Side-chain recognition between a minibinder and a Frigoribacterium DNA glycosylase

The target, 3-methyladenine DNA glycosylase/8-oxoguanine DNA glycosylase from Frigoribacterium sp. CG_9.8, possibly a single domain of it: MMDQEEKHELLNGYDQWKRRVGQAEPDVSPNAYLLTLHTEKMFTALAEAVTSANASVERLESIIVEELNSGDSGSGELTTGLQSIVAELRTIRYP

The starting binder, 92 residues long: SSFAEASSKLIKRLLSGDISEEGQKLIEKDKDNVIRAARELRSQAKPLNSLYRIRSKLNKLIGIAEKQGDSKADFLISIREQLDSIIEKLSN

The two are predicted to dock like this:
Amino acid sequence: MMDQEEKHELLNGYDQWKRRVGQAEPDVSPNAYLLTLHTEKMFTALAEAVTSANASVERLESIIVEELNSGDSGSGELTTGLQSIVAELRTIRYP
Amino acid sequence: SSFAEASSKLIKRLLSGDISEEGQKLIEKDKDNVIRAARELRSQAKPLNSLYRIRSKLNKLIGIAEKQGDSKADFLISIREQLDSIIEKLSN
Repeated sequence: MMDQEEKHELLNGYDQWKRRVGQAEPDVSPNAYLLTLHTEKMFTALAEAVTSANASVERLESIIVEELNSGDSGSGELTTGLQSIVAELRTIRYP
Repeated sequence: SSFAEASSKLIKRLLSGDISEEGQKLIEKDKDNVIRAARELRSQAKPLNSLYRIRSKLNKLIGIAEKQGDSKADFLISIREQLDSIIEKLSN
């Protein structure tokens, strides 16, 4: 999973962290530090992806609701279908 | 967030340098808390099955609009493109 450039970046962060806290030889090995930070980085990326997807769902709902509210009294089948899609999008937003 | 708090506690514990048996137990507890918080965060992700159901409904509406010559077909196709982008984000 972790490539060489990613390893180098994380090891550099370990060295910088040691300098900031004044500990030359902490009990945490460099590998344990890297595993912890890599795990946190992966979960941070997951949280950002979930947040971005939720924002996109909200934006999609808003676009469809604005189309429905525009006063377009076209096909009732299309209007009913869009209303059903909005309802399902709302279920996803508020589970 | 719960994940941010759990991660901070684990990092602080690791930086403390406590190698005692009790300190090691606390490290494992803090690791478990990070894993639990990550699982909770992942469970809040939008379910792909619901998005695929919406996509199926949208495809039917696109077909209806195209058969009727309704200009809403272009709007519906644009919505499908945006939905596909959301699905792509969640499929990684």

The site is a largely helical surface. Binder helix 3 lies along the target's Leu78, Ile85 and Ile92, helix 4 covers the target's Leu60 and Ile63, and helix 1 reaches the target's Phe43. Beside these nonpolar patches, the target's Glu67, Asp72 and Glu88 pair with basic side chains of the binder.

All structures and binding effects described here are computed predictions, not measurements. Each step makes one or more swaps in the running best, which at first is the starting binder.

Step 1. For this binder, E40D is predicted to be binding-neutral. Neither glutamate nor the shorter aspartate makes steady contact with the target from this helix 3 position. Binder Ser7 gains a contact with target Phe43, to no evident benefit, and the swap is not kept.

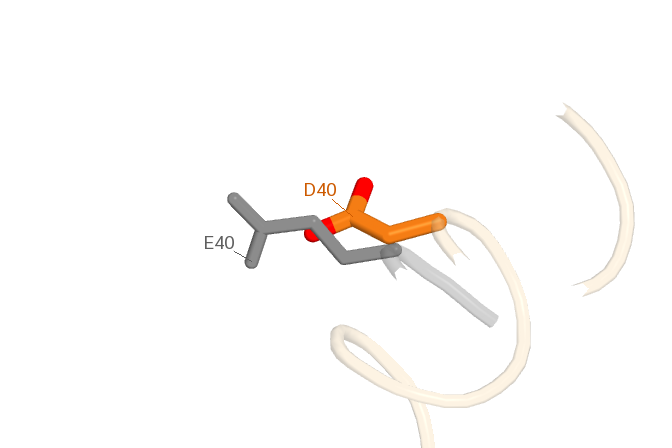
E40D, with the old binder overlaid on the new pose, the old side chain gray and the new one orange; target residues, blue in close-ups, are too distant to appear here. The close-ups each come from a single predicted structure, whose polar contacts are dashed; some don't hold up in repeat predictions, and the text doesn't count them.

Step 2. The affinity prediction for S43K shows no real departure from the running best. Serine and lysine alike stay clear of the target at this helix 3 position. The pose shifts: binder Leu14 and Gln44 meet target Leu35 and Leu46, while binder Leu15 and Leu41 leave target Trp17 and Ala47. These changes may offset one another, and the swap is dropped.

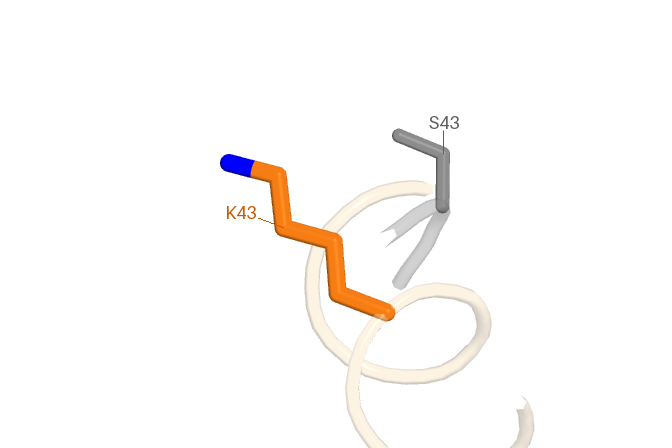
S43K, with no target residue near enough to draw.

Step 3. The modeled complex suggests that R39K, E40D and L76Y together loosen binding. Binder positions 39 and 40 remain out of contact. On helix 4, Leu76 only grazes target Leu78 and Leu82, whereas tyrosine presses against them, and binder Ala65 loses its contact with target Leu78. The larger, more polar ring may disturb this nonpolar patch, although its effect is not isolated. None of the swaps is kept.

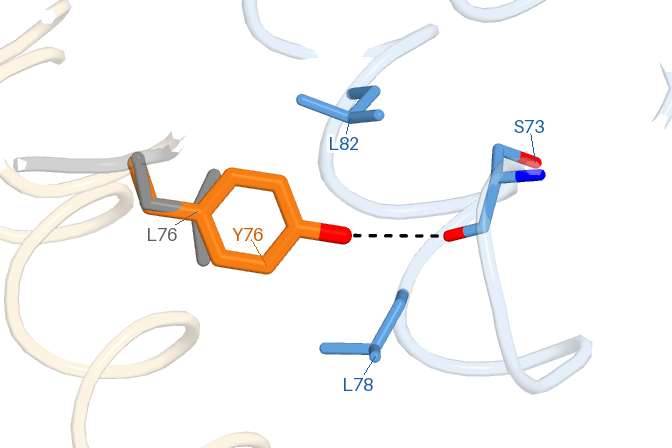
L76Y beside target Ser73, Leu78 and Leu82.

Step 4. Given I19L, binding is expected to be essentially unaltered. In this binder loop, isoleucine brushes target Asp27 and leucine sits more fully against it, while binder Ser7 again meets target Phe43. A hydrocarbon probably gains little beside a carboxylate. The binder retains Ile19.

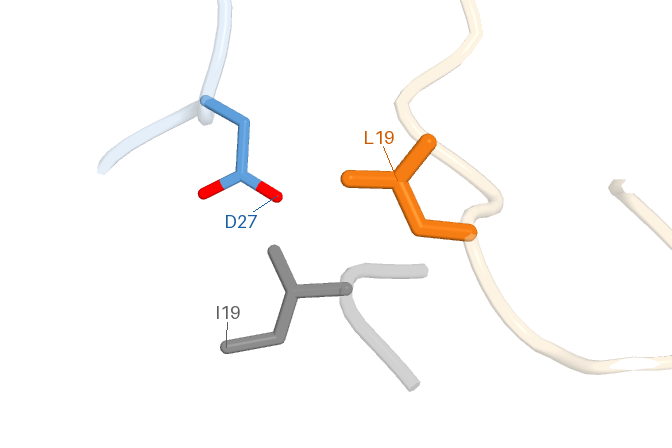
I19L beside target Asp27.

Step 5. For this binder, combining D18H, S50M and K57L is predicted to hinder binding. Loop position 18 has no steady partner in either form, and on helix 3, Met50 adds target Thr91 to the existing contact with Ile92. Binder Leu57 still rests on target Ile85 but cannot reproduce lysine's hydrogen bond to target Ser84 or salt bridge to Glu88. Binder Lys72 also loses its bridge to target Asp72. The lost polar pairings plausibly outweigh the added packing, and the set is discarded.

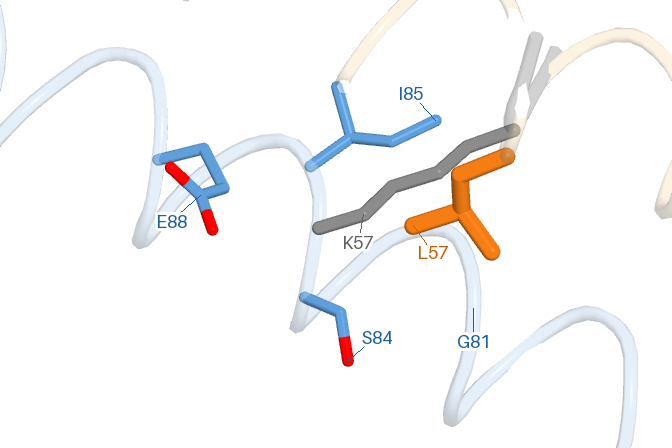
K57L with target Gly81, Ser84, Ile85 and Glu88.

Step 6. With K46L, R53K and I54V, all on helix 3, predicted affinity stays about level with the running best. Binder Leu46 just reaches target Ala53, binder Lys53 preserves arginine's salt bridge to target Glu88, and binder Val54 retains the packing against target Ile85, Glu88 and Leu89. The latter swaps conserve charge and branching, which may explain the tolerance. Binder Lys57 loses its bridge to target Glu88, suggesting that this pairing alone is dispensable here. The running best is unchanged.

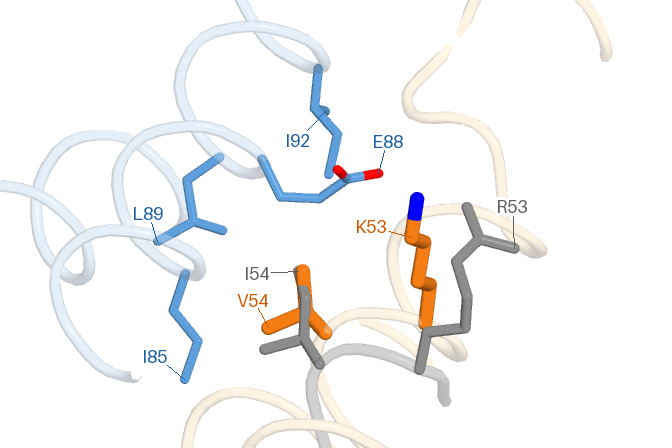
I54V and R53K with target Ile85, Glu88, Leu89 and Ile92.

Step 7. Modeling suggests that A38R, F75M and L83I loosen binding relative to the running best. Binder position 38, on helix 3, stays off the target. On helix 4, Ile83 keeps leucine's contact with target Leu60, but Met75 holds only target Glu67, where phenylalanine also covers Ile63. The pose shifts, and binder Phe3, Leu15 and Leu41 lose their partners. Removing the broad aromatic surface may contribute to the decline. The swaps are set aside.

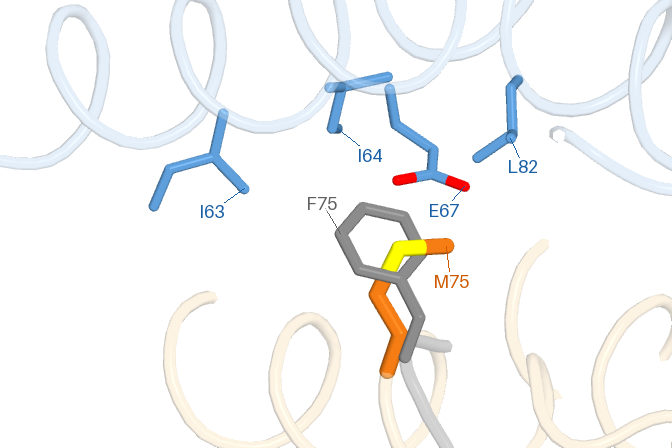
F75M with target Ile63, Ile64, Glu67 and Leu82.

Step 8. Given L41R, L58F and A65K, diminished binding is expected. The original helix 3 residues lie against target Ala47, Ile85 and Leu78, respectively. The variant cannot be placed reliably, so its contacts are unknown. Added charge and bulk seem ill suited to these nonpolar partners, but no single swap can be blamed, and none is retained.

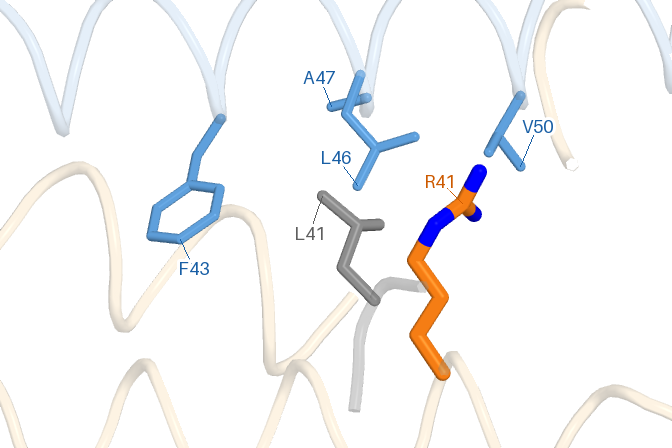
L41R, with the variant overlaid on the earlier pose, near target Phe43, Leu46, Ala47 and Val50.

Step 9. For this binder, K72D hinders predicted binding. Lys72, on helix 4, forms salt bridges with target Glu67 and Asp72. The variant has no dependable pose, but reversing the charge probably turns attraction to this acidic patch into repulsion. Lysine stays.

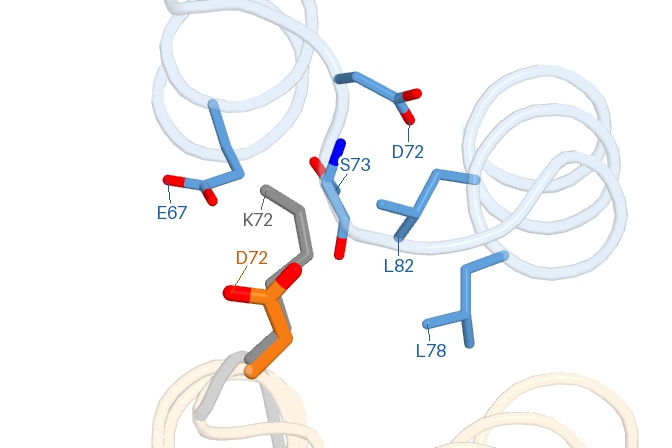
K72D with target Glu67, Asp72, Ser73, Leu78 and Leu82.

Step 10. The affinity prediction for L58Y is a steep decline from the running best. Leu58, on helix 3, nestles against target Ile85. The tyrosine variant's placement is uncertain; a reasonable inference is that a rigid ring tipped with a hydroxyl is too large or too polar for this space. Leucine is retained.

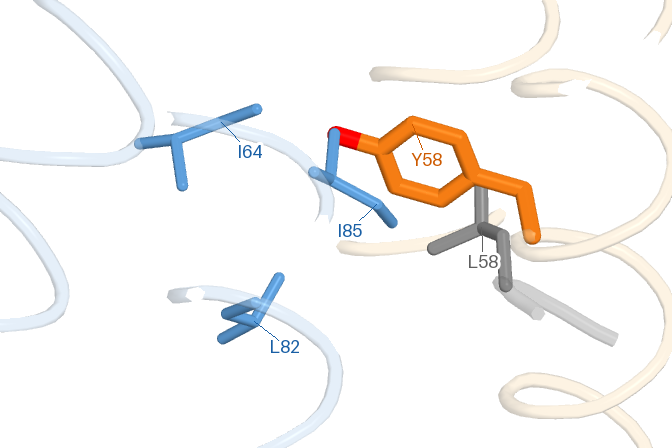
L58Y with target Ile64, Leu82 and Ile85.

Step 11. The modeled complex suggests that I19K does not appreciably change binding. The binder loop trades a glancing contact with target Asp27 for one with target Pro26, and lysine forms no salt bridge. Together with I19L, this implies that the position contributes little in this pose. The swap is not adopted.

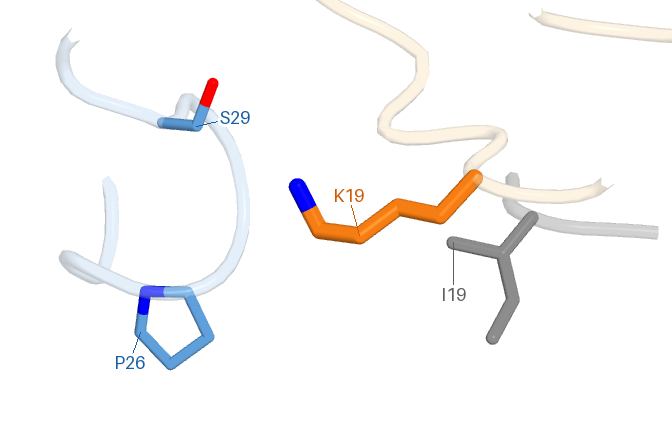
I19K, with the old binder overlaid on the new pose, near target Pro26 and Ser29.

Step 12. Given L14Y, L61E and A65L, binding is expected to be greatly diminished. Before the swaps, Leu14 on binder helix 1 skims target Val28. On helix 3, binder Leu61 covers target Leu78, Gly81 and Leu82, and binder Ala65 also meets Leu78. No trustworthy pose emerges for the variant. Burying a carboxylate at position 61 is a likely cost, though the other swaps may add crowding. All are discarded.

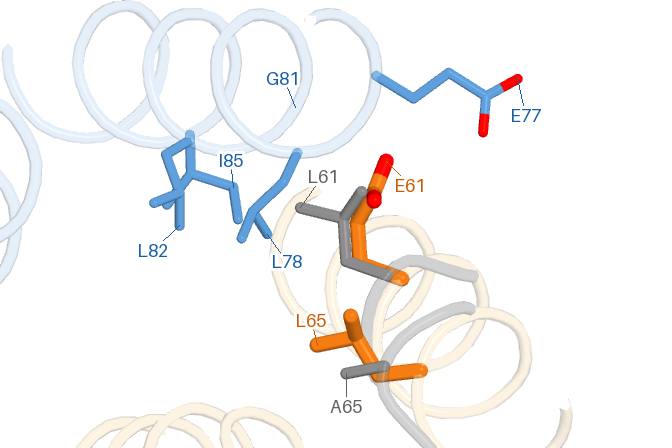
L61E and A65L with target Glu77, Leu78, Gly81, Leu82 and Ile85.

Step 13. For this binder, E22D, N33K and P47I together are predicted to help binding. None of the original residues has a steady target partner, and neither does Asp22 on helix 2. On helix 3, however, Lys33 forms a salt bridge with target Glu40, and Ile47 settles against target Ile92. Replacing proline may also steady the helix. The pose shifts, bringing binder Leu10 and Gln44 onto target Leu35 and Leu46 while binder Phe3, Leu15 and Leu41 lose their earlier contacts. Credit cannot be divided among the swaps, and all three enter the new running best.

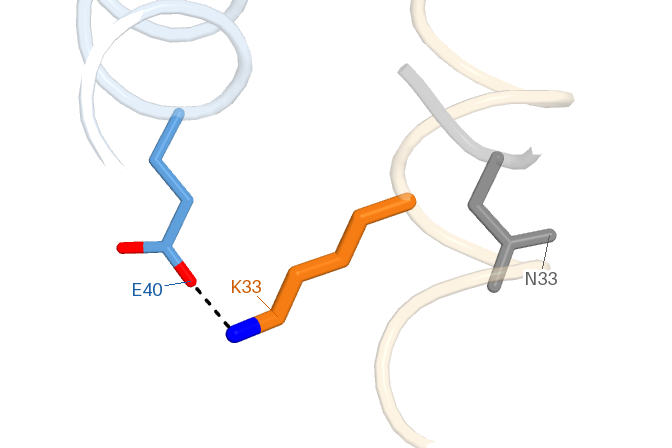
N33K, with the old binder overlaid on the new pose, beside target Glu40.

Step 14. With Q44E, predicted affinity falls far below the running best. On helix 3, glutamate keeps glutamine's contact with target Leu46 and adds Val50. The pose moves again: binder Phe3 and Leu15 reach target Phe43 and Val28, and binder Leu10 leaves target Leu35. Because the two side chains are nearly the same shape, the likely penalty is stripping water from a charge against a nonpolar surface. Glutamine stays.

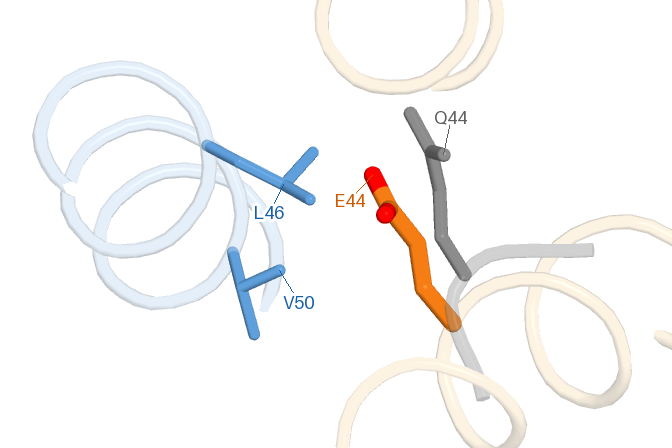
Q44E with target Leu46 and Val50.

Step 15. The modeled complex suggests that E40D, made in the present running best, tightens binding. In this pose, binder Glu40 lies against target Phe43 and Leu46. Aspartate instead meets target Leu46, Ala47 and Tyr94, and hydrogen-bonds to the tyrosine. Binder Phe3, Asp22 and Asp70 also gain contacts with target Ala45, Ala32 and Leu78, respectively. The same swap is neutral in step 1, where the position is out of contact; here it probably helps because the shorter acid finds a polar partner within the interface. It is carried forward.

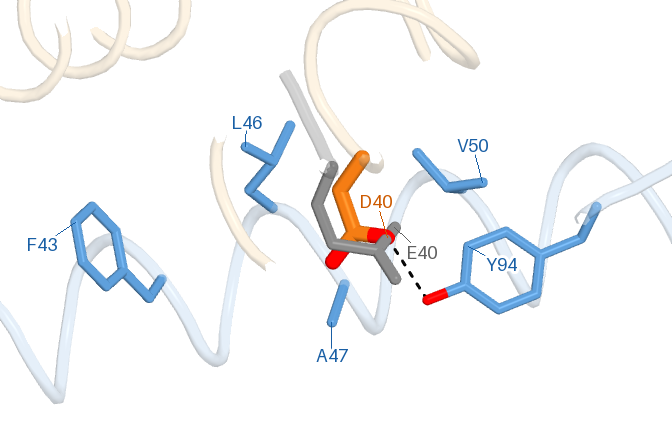
E40D with target Phe43, Leu46, Ala47, Val50 and Tyr94.

Step 16. Given L14H, S50F and I79Y, the expectation is diminished binding. On helix 1, Leu14 by now rests on target Phe43, a contact that histidine gives up. Binder Phe50 adds target Thr91 to Ile92, while binder Ile47 moves from target Ile92 to Ala53. On helix 4, Tyr79 keeps target Leu60 and Ile64, adds Ile63 and hydrogen-bonds to the Leu60 backbone. These additions apparently fail to repay the lost or rearranged packing, and the set is dropped.

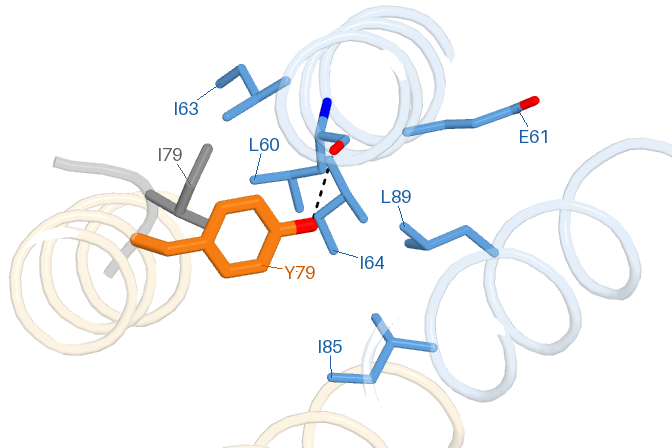
I79Y with target Leu60, Glu61, Ile63, Ile64, Ile85 and Leu89.

Step 17. For this binder, L26E, K33N and K57V are predicted to hinder binding severely. In the running best, Leu26 on helix 2 touches target Ala32, binder Lys33 now lies against target Phe43, and binder Lys57 engages target Ser84, Ile85 and Glu88. The variant's pose is too uncertain to interpret. Charging a nonpolar contact and shortening both lysines could each contribute, and none of the swaps is kept.

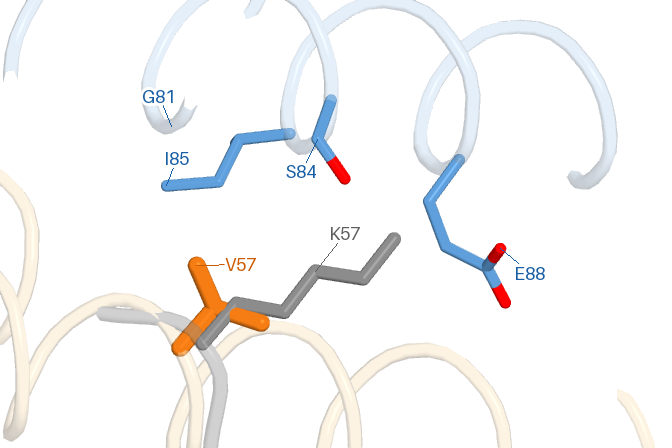
K57V with target Gly81, Ser84, Ile85 and Glu88.

The best design overall comes from step 15. It carries E22D, N33K, E40D and P47I, has a confidently modeled interface, and is predicted to bind far better than the starting binder.

Its sequence: SSFAEASSKLIKRLLSGDISEDGQKLIEKDKDKVIRAARDLRSQAKILNSLYRIRSKLNKLIGIAEKQGDSKADFLISIREQLDSIIEKLSN

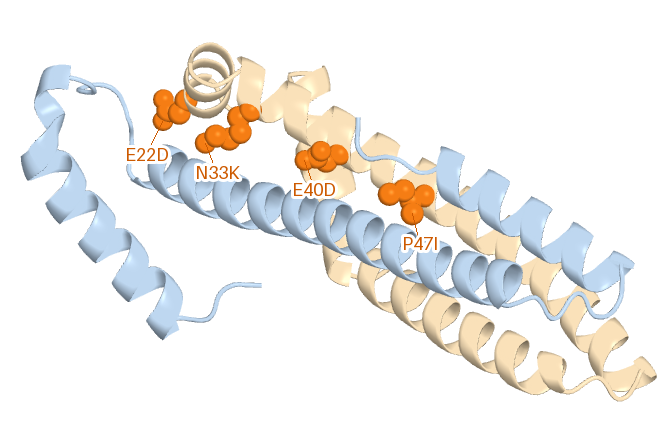
The whole final complex, with the target pale blue, the binder pale orange and the side chains that differ from the start shown as orange spheres.

Against this target, the predictions favor a closely fitted nonpolar core. Aliphatic Ile54, Leu58 and Leu61 on binder helix 3 cover the target helix from Leu78 to Leu89, and binder Ile47 extends the cover to target Ile92. On helix 4, binder Phe75, Ile79, Leu83 and Ile86 cover the target from Ala53 to Glu67. Around this core, the predictions favor positive charge at binder position 72, facing target Glu67, and long basic side chains at 53 and 57, near target Glu88. In the final pose they also favor binder Leu14 and Lys33 against target Phe43, a short acid at binder position 40 for target Tyr94, and an uncharged residue at 44 over target Leu46.

The clearest things to avoid, each predicted from a single swap, are an acid at binder position 44 or 72 and tyrosine at 58. Combined swaps argue more tentatively against charge at 26, 41, 61 or 65 and against large rings at 50, 76 or 79. Added contact alone does not reliably improve predicted binding; the favored side chains match their target neighbors in size, charge and polarity, in the pose that the binder currently adopts.